# Binding a helical face of a Calotrichaceae YbjN domain-containing protein

This site posed a problem of mixed chemistry. Its helices exposed methionines and aromatic rings beside glutamates, an aspartate and lysines, so a partner had to cover greasy surface without stranding charges. The target was a YbjN domain-containing protein from Calotrichaceae, possibly a single domain of it, and the partner was a 71-residue minibinder. All structures and binding effects here came from computation rather than experiment.

Target sequence: MIANIDSFYDDQFRALIQFYCNQLGWKIGDINDRRAIIRFQMQSGSTQVLFIIRFETTLEFSVPSAIYYNSTDNVPGWMSTMLLMENSKHKIGFWCLEDIEGRQVVSIMHNAQIDTMDIENFQVIIKNLLLACDKFEQEIATFFKDLE

Starting binder: FSLETLIAMYELVEAEADEKPNDPDFQQLVRFLIHRFKKKIEDGDPDDDDTRLARRYYAKLRRRFPEFFRR

Predicted complex (target, then binder):
């Protein structure tokens, strides 16, 4: 007998993420009732780290990039502007500055409802975030390399 | 970054060029745009419309900011 739909999803985060990752062949690095960490080896040679965090009925997907600034004052205005312009063009994912251990990290995130999630959308969301982050890192890295 | 975003930022540097030519953030943005348009030309199919457009804006940058191309 299925209980109330809200109570069905309150404590089932871990089971859902484990089920999707098992079906997709993805190894989970760390997981508990509210958070999963999954590492991906990209074809570019980089490693990307995905965080999935549950806030009530919402799943937050986050991929922090290697691009960070020591404080908000250090973020160039043009970087923020360009990232915001890109956000209007993405159907999946939005760029933001995430405070991680006191630094402003350029991260790409996506939010979705746990009760409407399915394996196809789970995979599409994650692939879009990983590819966007990897591409962004490559573009910034080649820029600074070419300045030398 | 999309070609649309790069073009929008070109319009910004064109509009601001006489106000803050020596501002380090402005100069970094100009260098970034030059780099990104050059990469789109190098990586793109020569017959593709996006590659042709990137080539056009690269030429615009060279004419407007020739000092960034002498090194």
């Amino acid at each position: 007998m299925i209980a109330n739909i809200d109570s069905f999803y309150d404590d089932q985060f871990r089971a859902l993420i484990q089920f999707y990752c098992n079906q997709l062949g993805w190894k989970i690095g760390d997981i508990n009732d509210r958070r999963a960490i999954i590492r991906f080896q990209m074809q570019s040679g980089s490693t990307q780290v995905l965080f999935i965090i549950r806030f009530e009925t919402t799943l937050e997907f986050s991929v922090p990039s290697a691009i960070y600034y020591n404080s908000t004052d250090n973020v160039p205005g043009w970087m923020s502007t360009m990232l915001l312009m890109e956000n209007s063009k993405h159907k999946i994912g939005f760029w933001c500055l995430e405070d991680i251990e006191g630094r402003q990290v350029v991260s790409i995130m996506h939010n979705a409802q746990i009760d409407t999630m399915d394996i196809e959308n789970f995979q599409v969301i994650i692939k879009n975030l990983l590819l966007a982050c990897d591409k962004f890192e490559q573009e910034i890295a080649t820029f600074f390399k070419d300045l030398e | 970054f999309s070609l649309e975003t790069l073009i929008a930022m070109y319009e910004l540097v064109e509009a601001e060029a006489d106000e803050k030519p020596n501002d380090p953030d402005f100069q970094q943005l100009v260098r970034f745009l030059i780099h990104r348009f050059k990469k789109k030309i190098e990586d793109g199919d020569p017959d593709d419309d996006d590659t042709r457009l990137a080539r056009r804006y690269y030429a615009k940058l060279r004419r407007r900011f020739p000092e960034f191309f002498r090194r």

Binder F1 and S2 lay in an N-terminal loop near target E86. The binder's first helix, including T5 and M9, crossed target M82 and M85. Its second helix, including Q28, F32, H35, R36 and K39, ran from target W78 toward F143 and the acidic E139 and D146.

Each step made replacements in the parent sequence, the best design up to that point. All replacements were in the binder, and because they came in groups, explanations are inferences.

## Step 1: S2K, M9I, Q28V

Variant S2K/M9I/Q28V behaved in the prediction as a severely compromised binder. Branched I9 lost methionine's reach to target W78 and T81. K2 gave up the side-chain hydrogen bond to target E86, and V28 the one to W78. Thinner coverage and lost polar contacts may both have mattered.

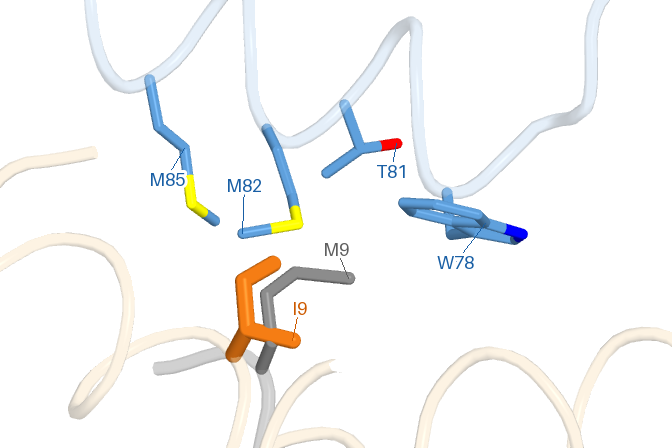
M9I beside target W78, T81, M82 and M85, with the old side chain gray, the new one orange and target residues blue. These views use one predicted model apiece and draw its polar contacts as dashes; the text follows the consensus of the predictions, so the two can differ.

## Step 2: S2V, Q28N, R36S

The S2V/Q28N/R36S variant's predicted grip was looser than the parent's. V2 held target E86 only through its backbone, and the shorter N28 hardly reached target W78 and F143. S36 traded a salt bridge with target E139 for a hydrogen bond, while binder K39 lost its bridge to target D146.

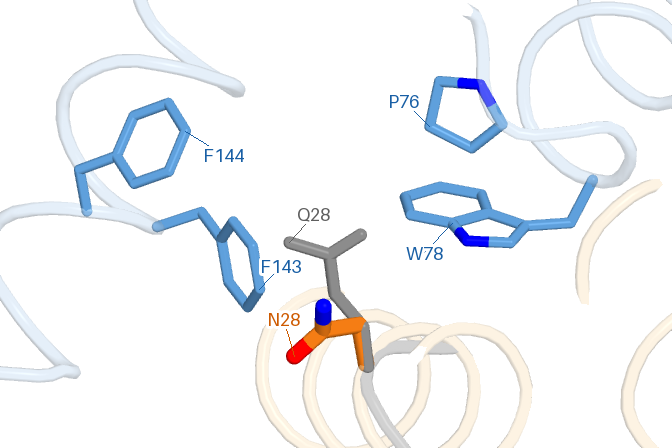
Q28N with target P76, W78, F143 and F144.

## Step 3: F1Y, L29E, F32Q

Were the binder to take on F1Y, L29E and F32Q, the predicted result would be a large loss of binding. The variant could not be placed reliably. In the parent, L29 and F32 had covered target W78, and F32 also met M82, I140 and F143. Polar replacements probably suited that oily surface poorly.

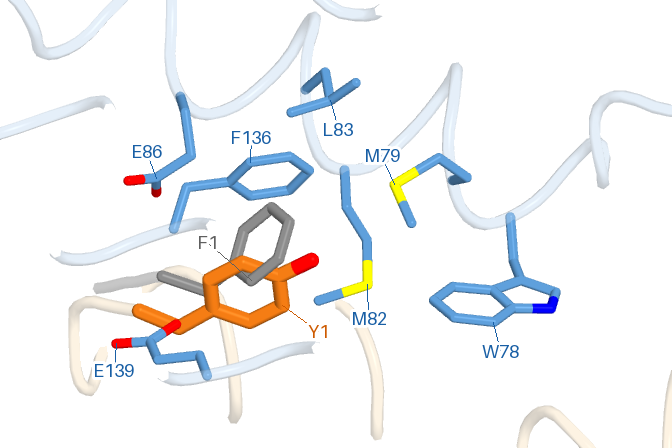
F1Y laid onto the earlier design's pose, with target W78, M82, L83, E86, F136 and E139.

## Step 4: A8S, M9Y, Q28M

The A8S/M9Y/Q28M variant looked like a worse binder than the parent in the model. S8 drew back from target M85, whereas Y9 kept methionine's partners. M28 gained target L147 but left W78, and binder H35 lost its hydrogen bond to target T142. No single replacement could be blamed.

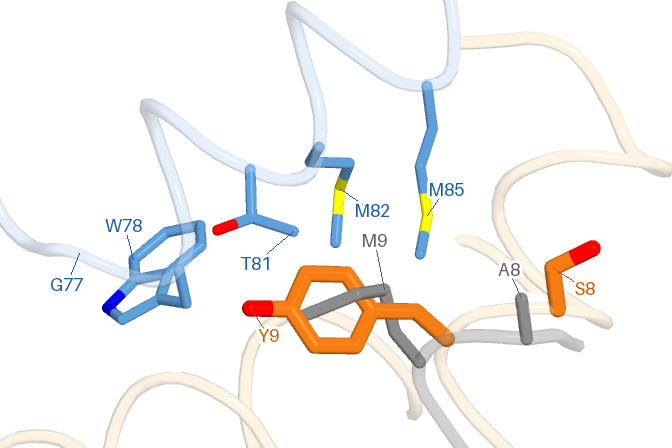
M9Y and A8S with target W78, T81, M82 and M85.

## Step 5: F1M, E4I, R31A

Variant F1M/E4I/R31A was computed to behave much like the parent sequence, which was retained. Flexible, nonpolar M1 kept the ring's contacts with target M82, L83, E86 and F136. I4 still met target K89, and A31 still met F143, suggesting that neither original charge was essential.

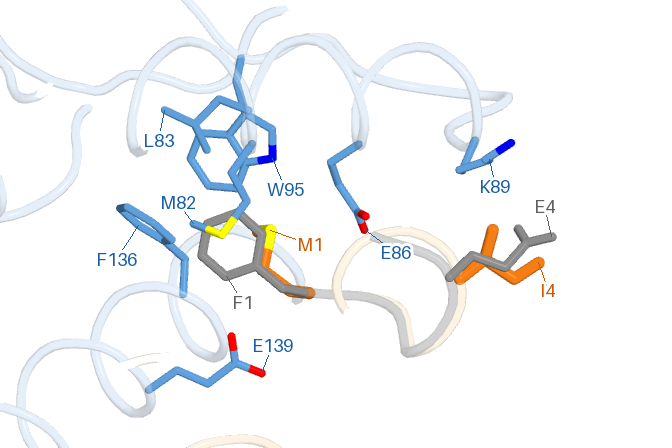
F1M and E4I with target M82, L83, E86, K89 and F136.

## Step 6: F1M, T5I, H35Y

The F1M/T5I/H35Y variant's modelled grip was far looser. This time M1 lay against only target M82. I5 lacked threonine's hydroxyl for target E86, and binder S2 also let go of that glutamate, suggesting a displaced N-terminus. Y35 lost histidine's hydrogen bonds, including the one to target D146.

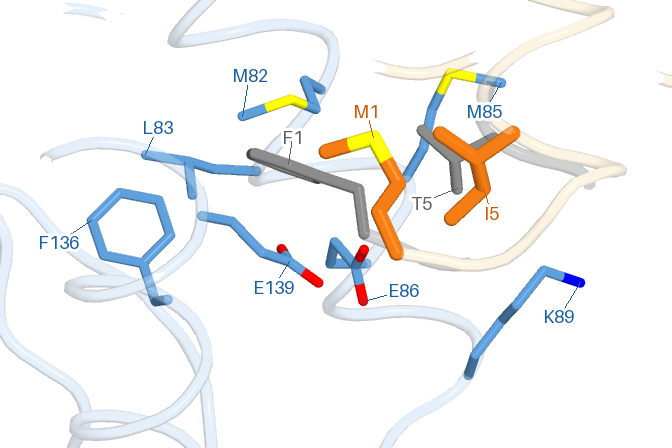
F1M and T5I with target M82, M85, E86 and K89.

## Step 7: S2A, L6M, L29M

Adopting S2A, L6M and L29M was predicted to bring a large loss of binding. A2 lost the side-chain hydrogen bond to target E86. M6 made no lasting contact where leucine had grazed target M82, and M29 stayed against target W78. These modest changes did not explain so large a drop.

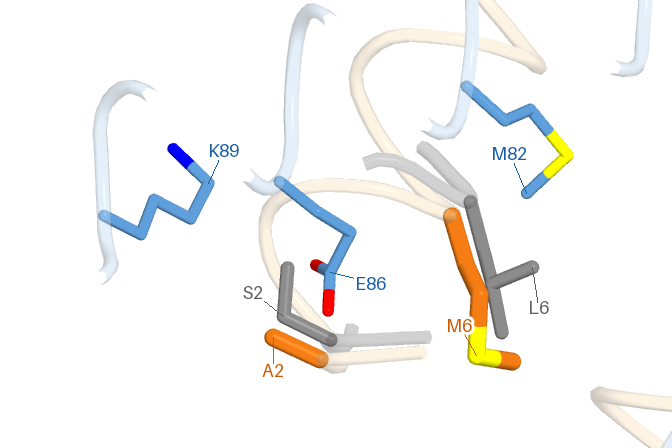
S2A and L6M with target M82, E86 and K89.

## Step 8: Q28M, L29G, K39H

The Q28M/L29G/K39H variant looked like a better binder in the model and became the parent sequence. M28 spanned target W78, F143 and L147, a patch suited to a long nonpolar chain. G29 nearly left W78, perhaps making room for binder D25, which now hydrogen-bonded to the backbone of target G77. The gain came despite H39 giving up the salt bridge to target D146.

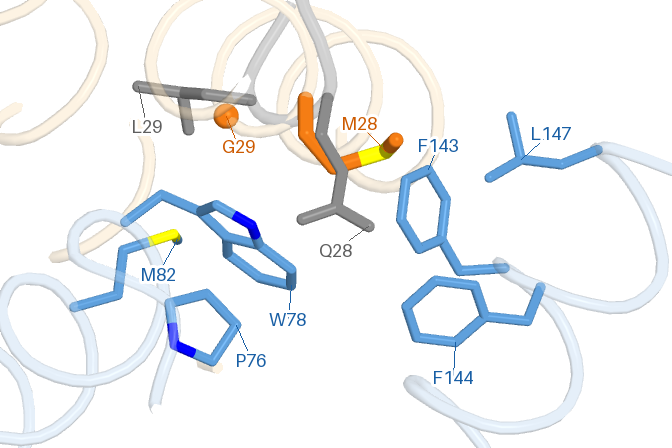
Q28M and L29G with target W78, F143 and L147.

## Step 9: F1L, L12R, R31E

Variant F1L/L12R/R31E behaved as a much weaker binder in the prediction. L1 no longer reached target L83 or F136, and charged R12 moved from target M85 to T81. E31 still touched target F143, but binder M9 lost W78. Poorer nonpolar coverage was a plausible cause.

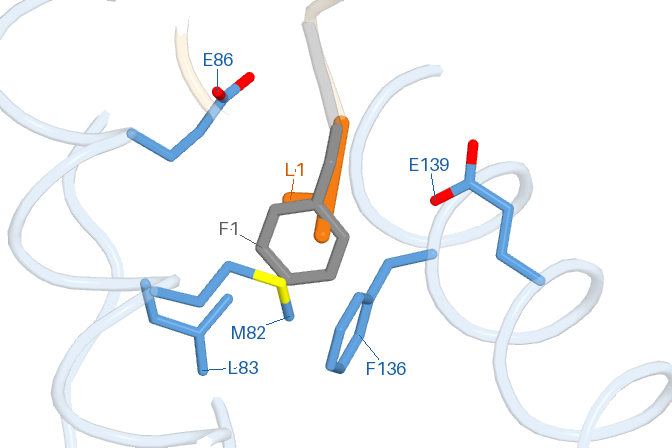
F1L with target M82, L83, E86 and F136.

## Step 10: F1Y, E4M, F32N

The F1Y/E4M/F32N variant's predicted grip was far looser, and its position was uncertain. M4 removed an acid near target K89, a change tolerated in step 5. As in step 3, a hydroxyl on binder F1 came with an amide replacing F32, so their costs could not be separated.

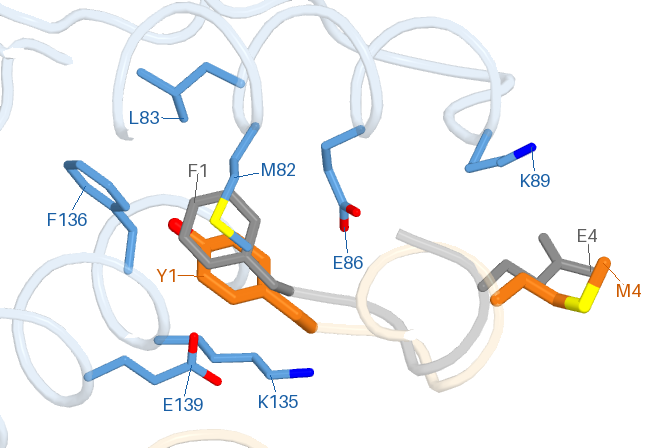
F1Y and E4M laid onto the earlier design's pose, with target M82, L83, E86, K89 and F136.

## Step 11: M9T, R31M, H35M

With M9T, R31M and H35M, the expected result was a large loss of binding, and no dependable binding mode emerged. M31 altered a contact with target F143. Threonine was probably too short to span target W78, M82 and M85, and M35 could not reproduce histidine's hydrogen bond to target D146.

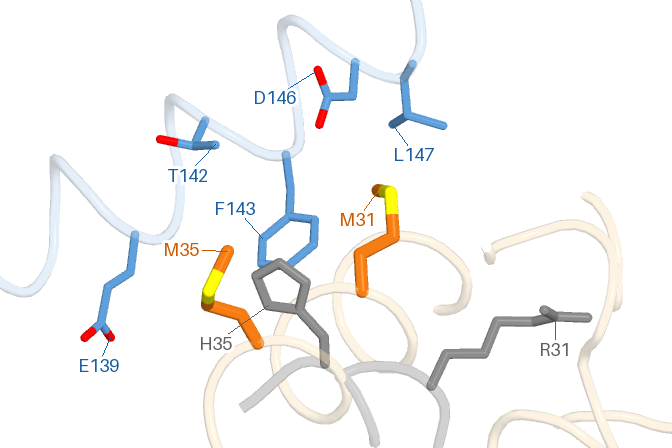
H35M and R31M with target T142, F143, D146 and L147.

## Step 12: R31V, R36K, H39N

The R31V/R36K/H39N variant looked far worse than the parent in the model, with no trustworthy placement. The original side chains had met target F143 and E139 and, faintly, D146, respectively. K36 preserved the positive charge, and the old contacts offered no clear explanation.

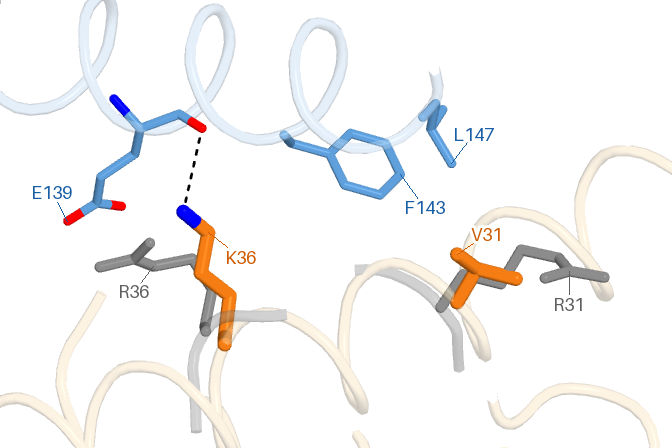
R31V and R36K with target E139, F143 and L147.

## Step 13: S2N, L12M, R36H

Variant S2N/L12M/R36H was predicted to be a badly compromised binder. N2 preserved the hydrogen bonding to target E86, but M12 shifted from target M85 to T81. H36, shorter and usually uncharged, lost the salt bridge to target E139. Binder D25 also lost its hydrogen bond to the backbone of target W78.

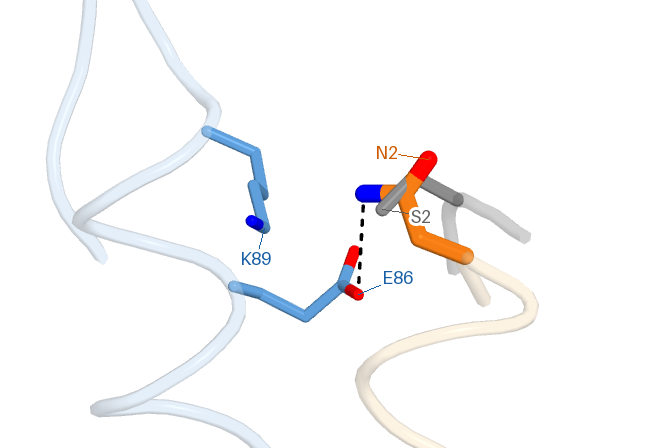
S2N with target E86 and K89.

## Step 14: E4F, M9G, R36K

The E4F/M9G/R36K variant's computed grip was much looser. F4 lay against target M85 and K89, and K36 kept the salt bridge to target E139. G9, with no side chain, abandoned target W78 and M85 and only skimmed M82. That gap was a likely cost, though binder L12 shifted toward W78.

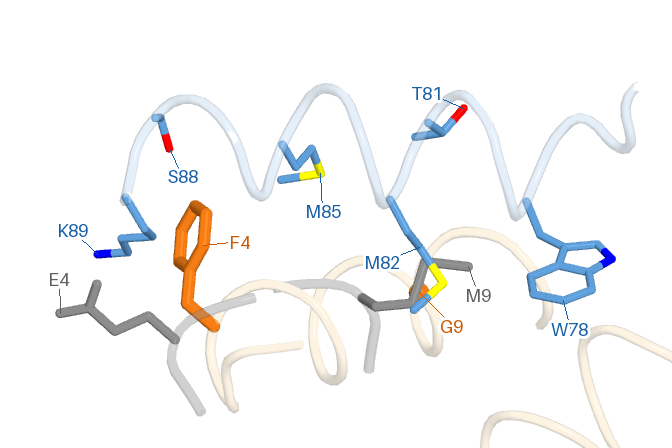
M9G and E4F with target W78, M82, M85 and K89.

## Step 15: F1V, E4D, F32L

Taking on F1V, E4D and F32L was predicted to cost a great deal of binding, and left the complex poorly defined. D4 shortened the acid near target K89. V1 and L32 remained nonpolar but were smaller than the rings that had met target F136 and F143, suggesting that size mattered as well as greasiness.

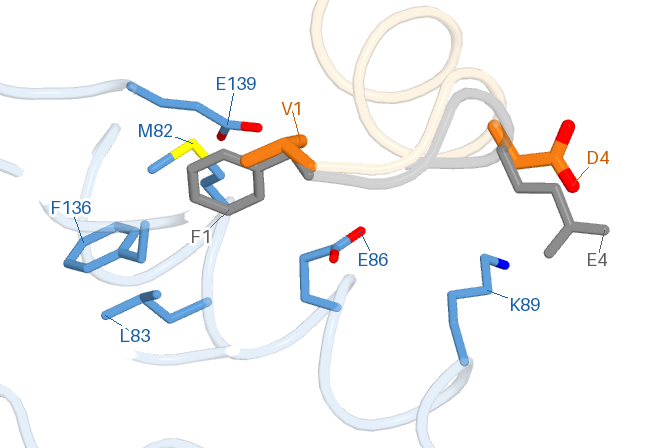
F1V and E4D with target M82, L83, E86, K89 and F136.

## Step 16: A8D, M9Y, H35S

The A8D/M9Y/H35S variant looked like a better binder in the prediction and became the parent sequence. D8 exchanged contact with target M85 for a salt bridge to K89. Y9 covered target W78, M82 and M85 and regained T81. Small S35 kept a hydrogen bond to target D146. M9Y had also appeared in the unfavorable step 4, so its company probably mattered.

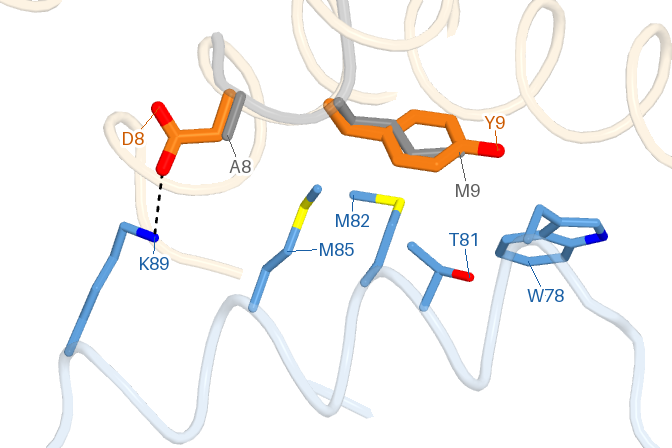
M9Y and A8D with target W78, T81, M82, M85 and K89.

## Step 17: T5V, S35H, H39K

Variant T5V/S35H/H39K behaved as a predicted equivalent of the parent and was not carried forward. V5 lost target M82 and the hydrogen bond to E86 but touched K89. H35 still hydrogen-bonded to target D146, and K39 restored a salt bridge there. Gains and losses may have balanced.

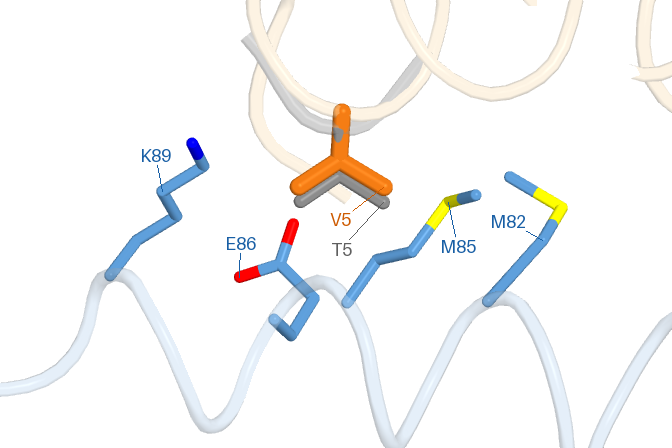
T5V with target M82, M85, E86 and K89.

## Step 18: F1T, R31V, F32W

The F1T/R31V/F32W variant's modelled grip was looser than the parent's. T1 added a hydrogen bond to target E139 but surrendered the ring's contacts with M82, L83, E86 and F136. V31 lost target L147. W32 retained target W78, M82 and F143 while missing I140, so the larger ring brought no extra coverage.

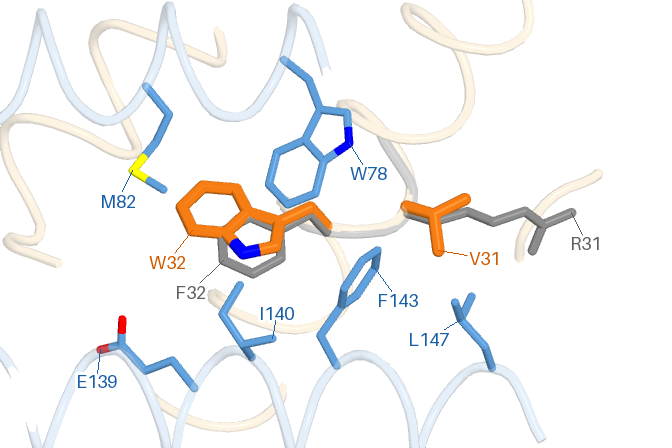
F32W and R31V with target W78, M82, I140, F143 and L147.

## The resulting design

The best design came from step 16 and carried A8D, M9Y, Q28M, L29G, H35S and K39H. It was predicted to bind far better than the start, with a confidently modelled interface.

Final binder: FSLETLIDYYELVEAEADEKPNDPDFQMGVRFLISRFKHKIEDGDPDDDDTRLARRYYAKLRRRFPEFFRR

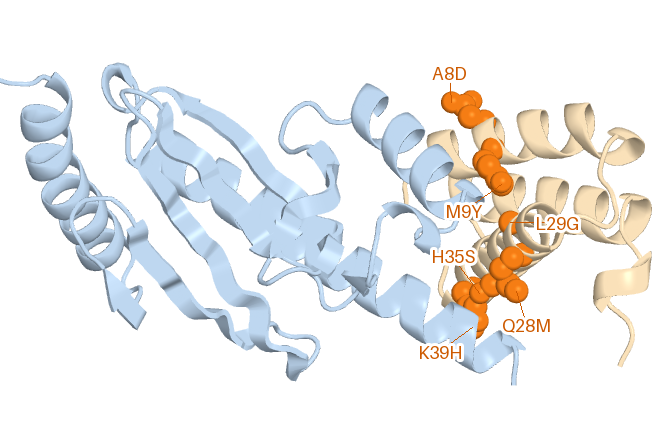
The whole final complex, with the target pale blue, the binder pale orange and side chains that differ from the start as orange spheres.

## What the target wanted

The predictions favored broad nonpolar coverage. Binder F32 lay among target W78, M82, I140 and F143, and every variant that replaced it fared worse. Position 1 suited phenylalanine, or sometimes methionine, reaching target L83 and F136. Position 9 suited tyrosine or methionine across target W78, M82 and M85. The best design also had L12 against target M85, and M28, beside G29, extending to target L147.

Around that core, the predictions favored polar partners: binder S2 for target E86, D8 for K89, R36 for E139, and serine or histidine at position 35 for D146, with D25 bonding to the target backbone. Positions 4, 5, 31 and 39 tolerated some change.

The disfavored variants often had smaller or more polar side chains at binder positions 1 and 32, short or branched ones at 9, or replacements of S2 or R36. Since no replacement was tested alone, these preferences applied most securely to the combinations tried.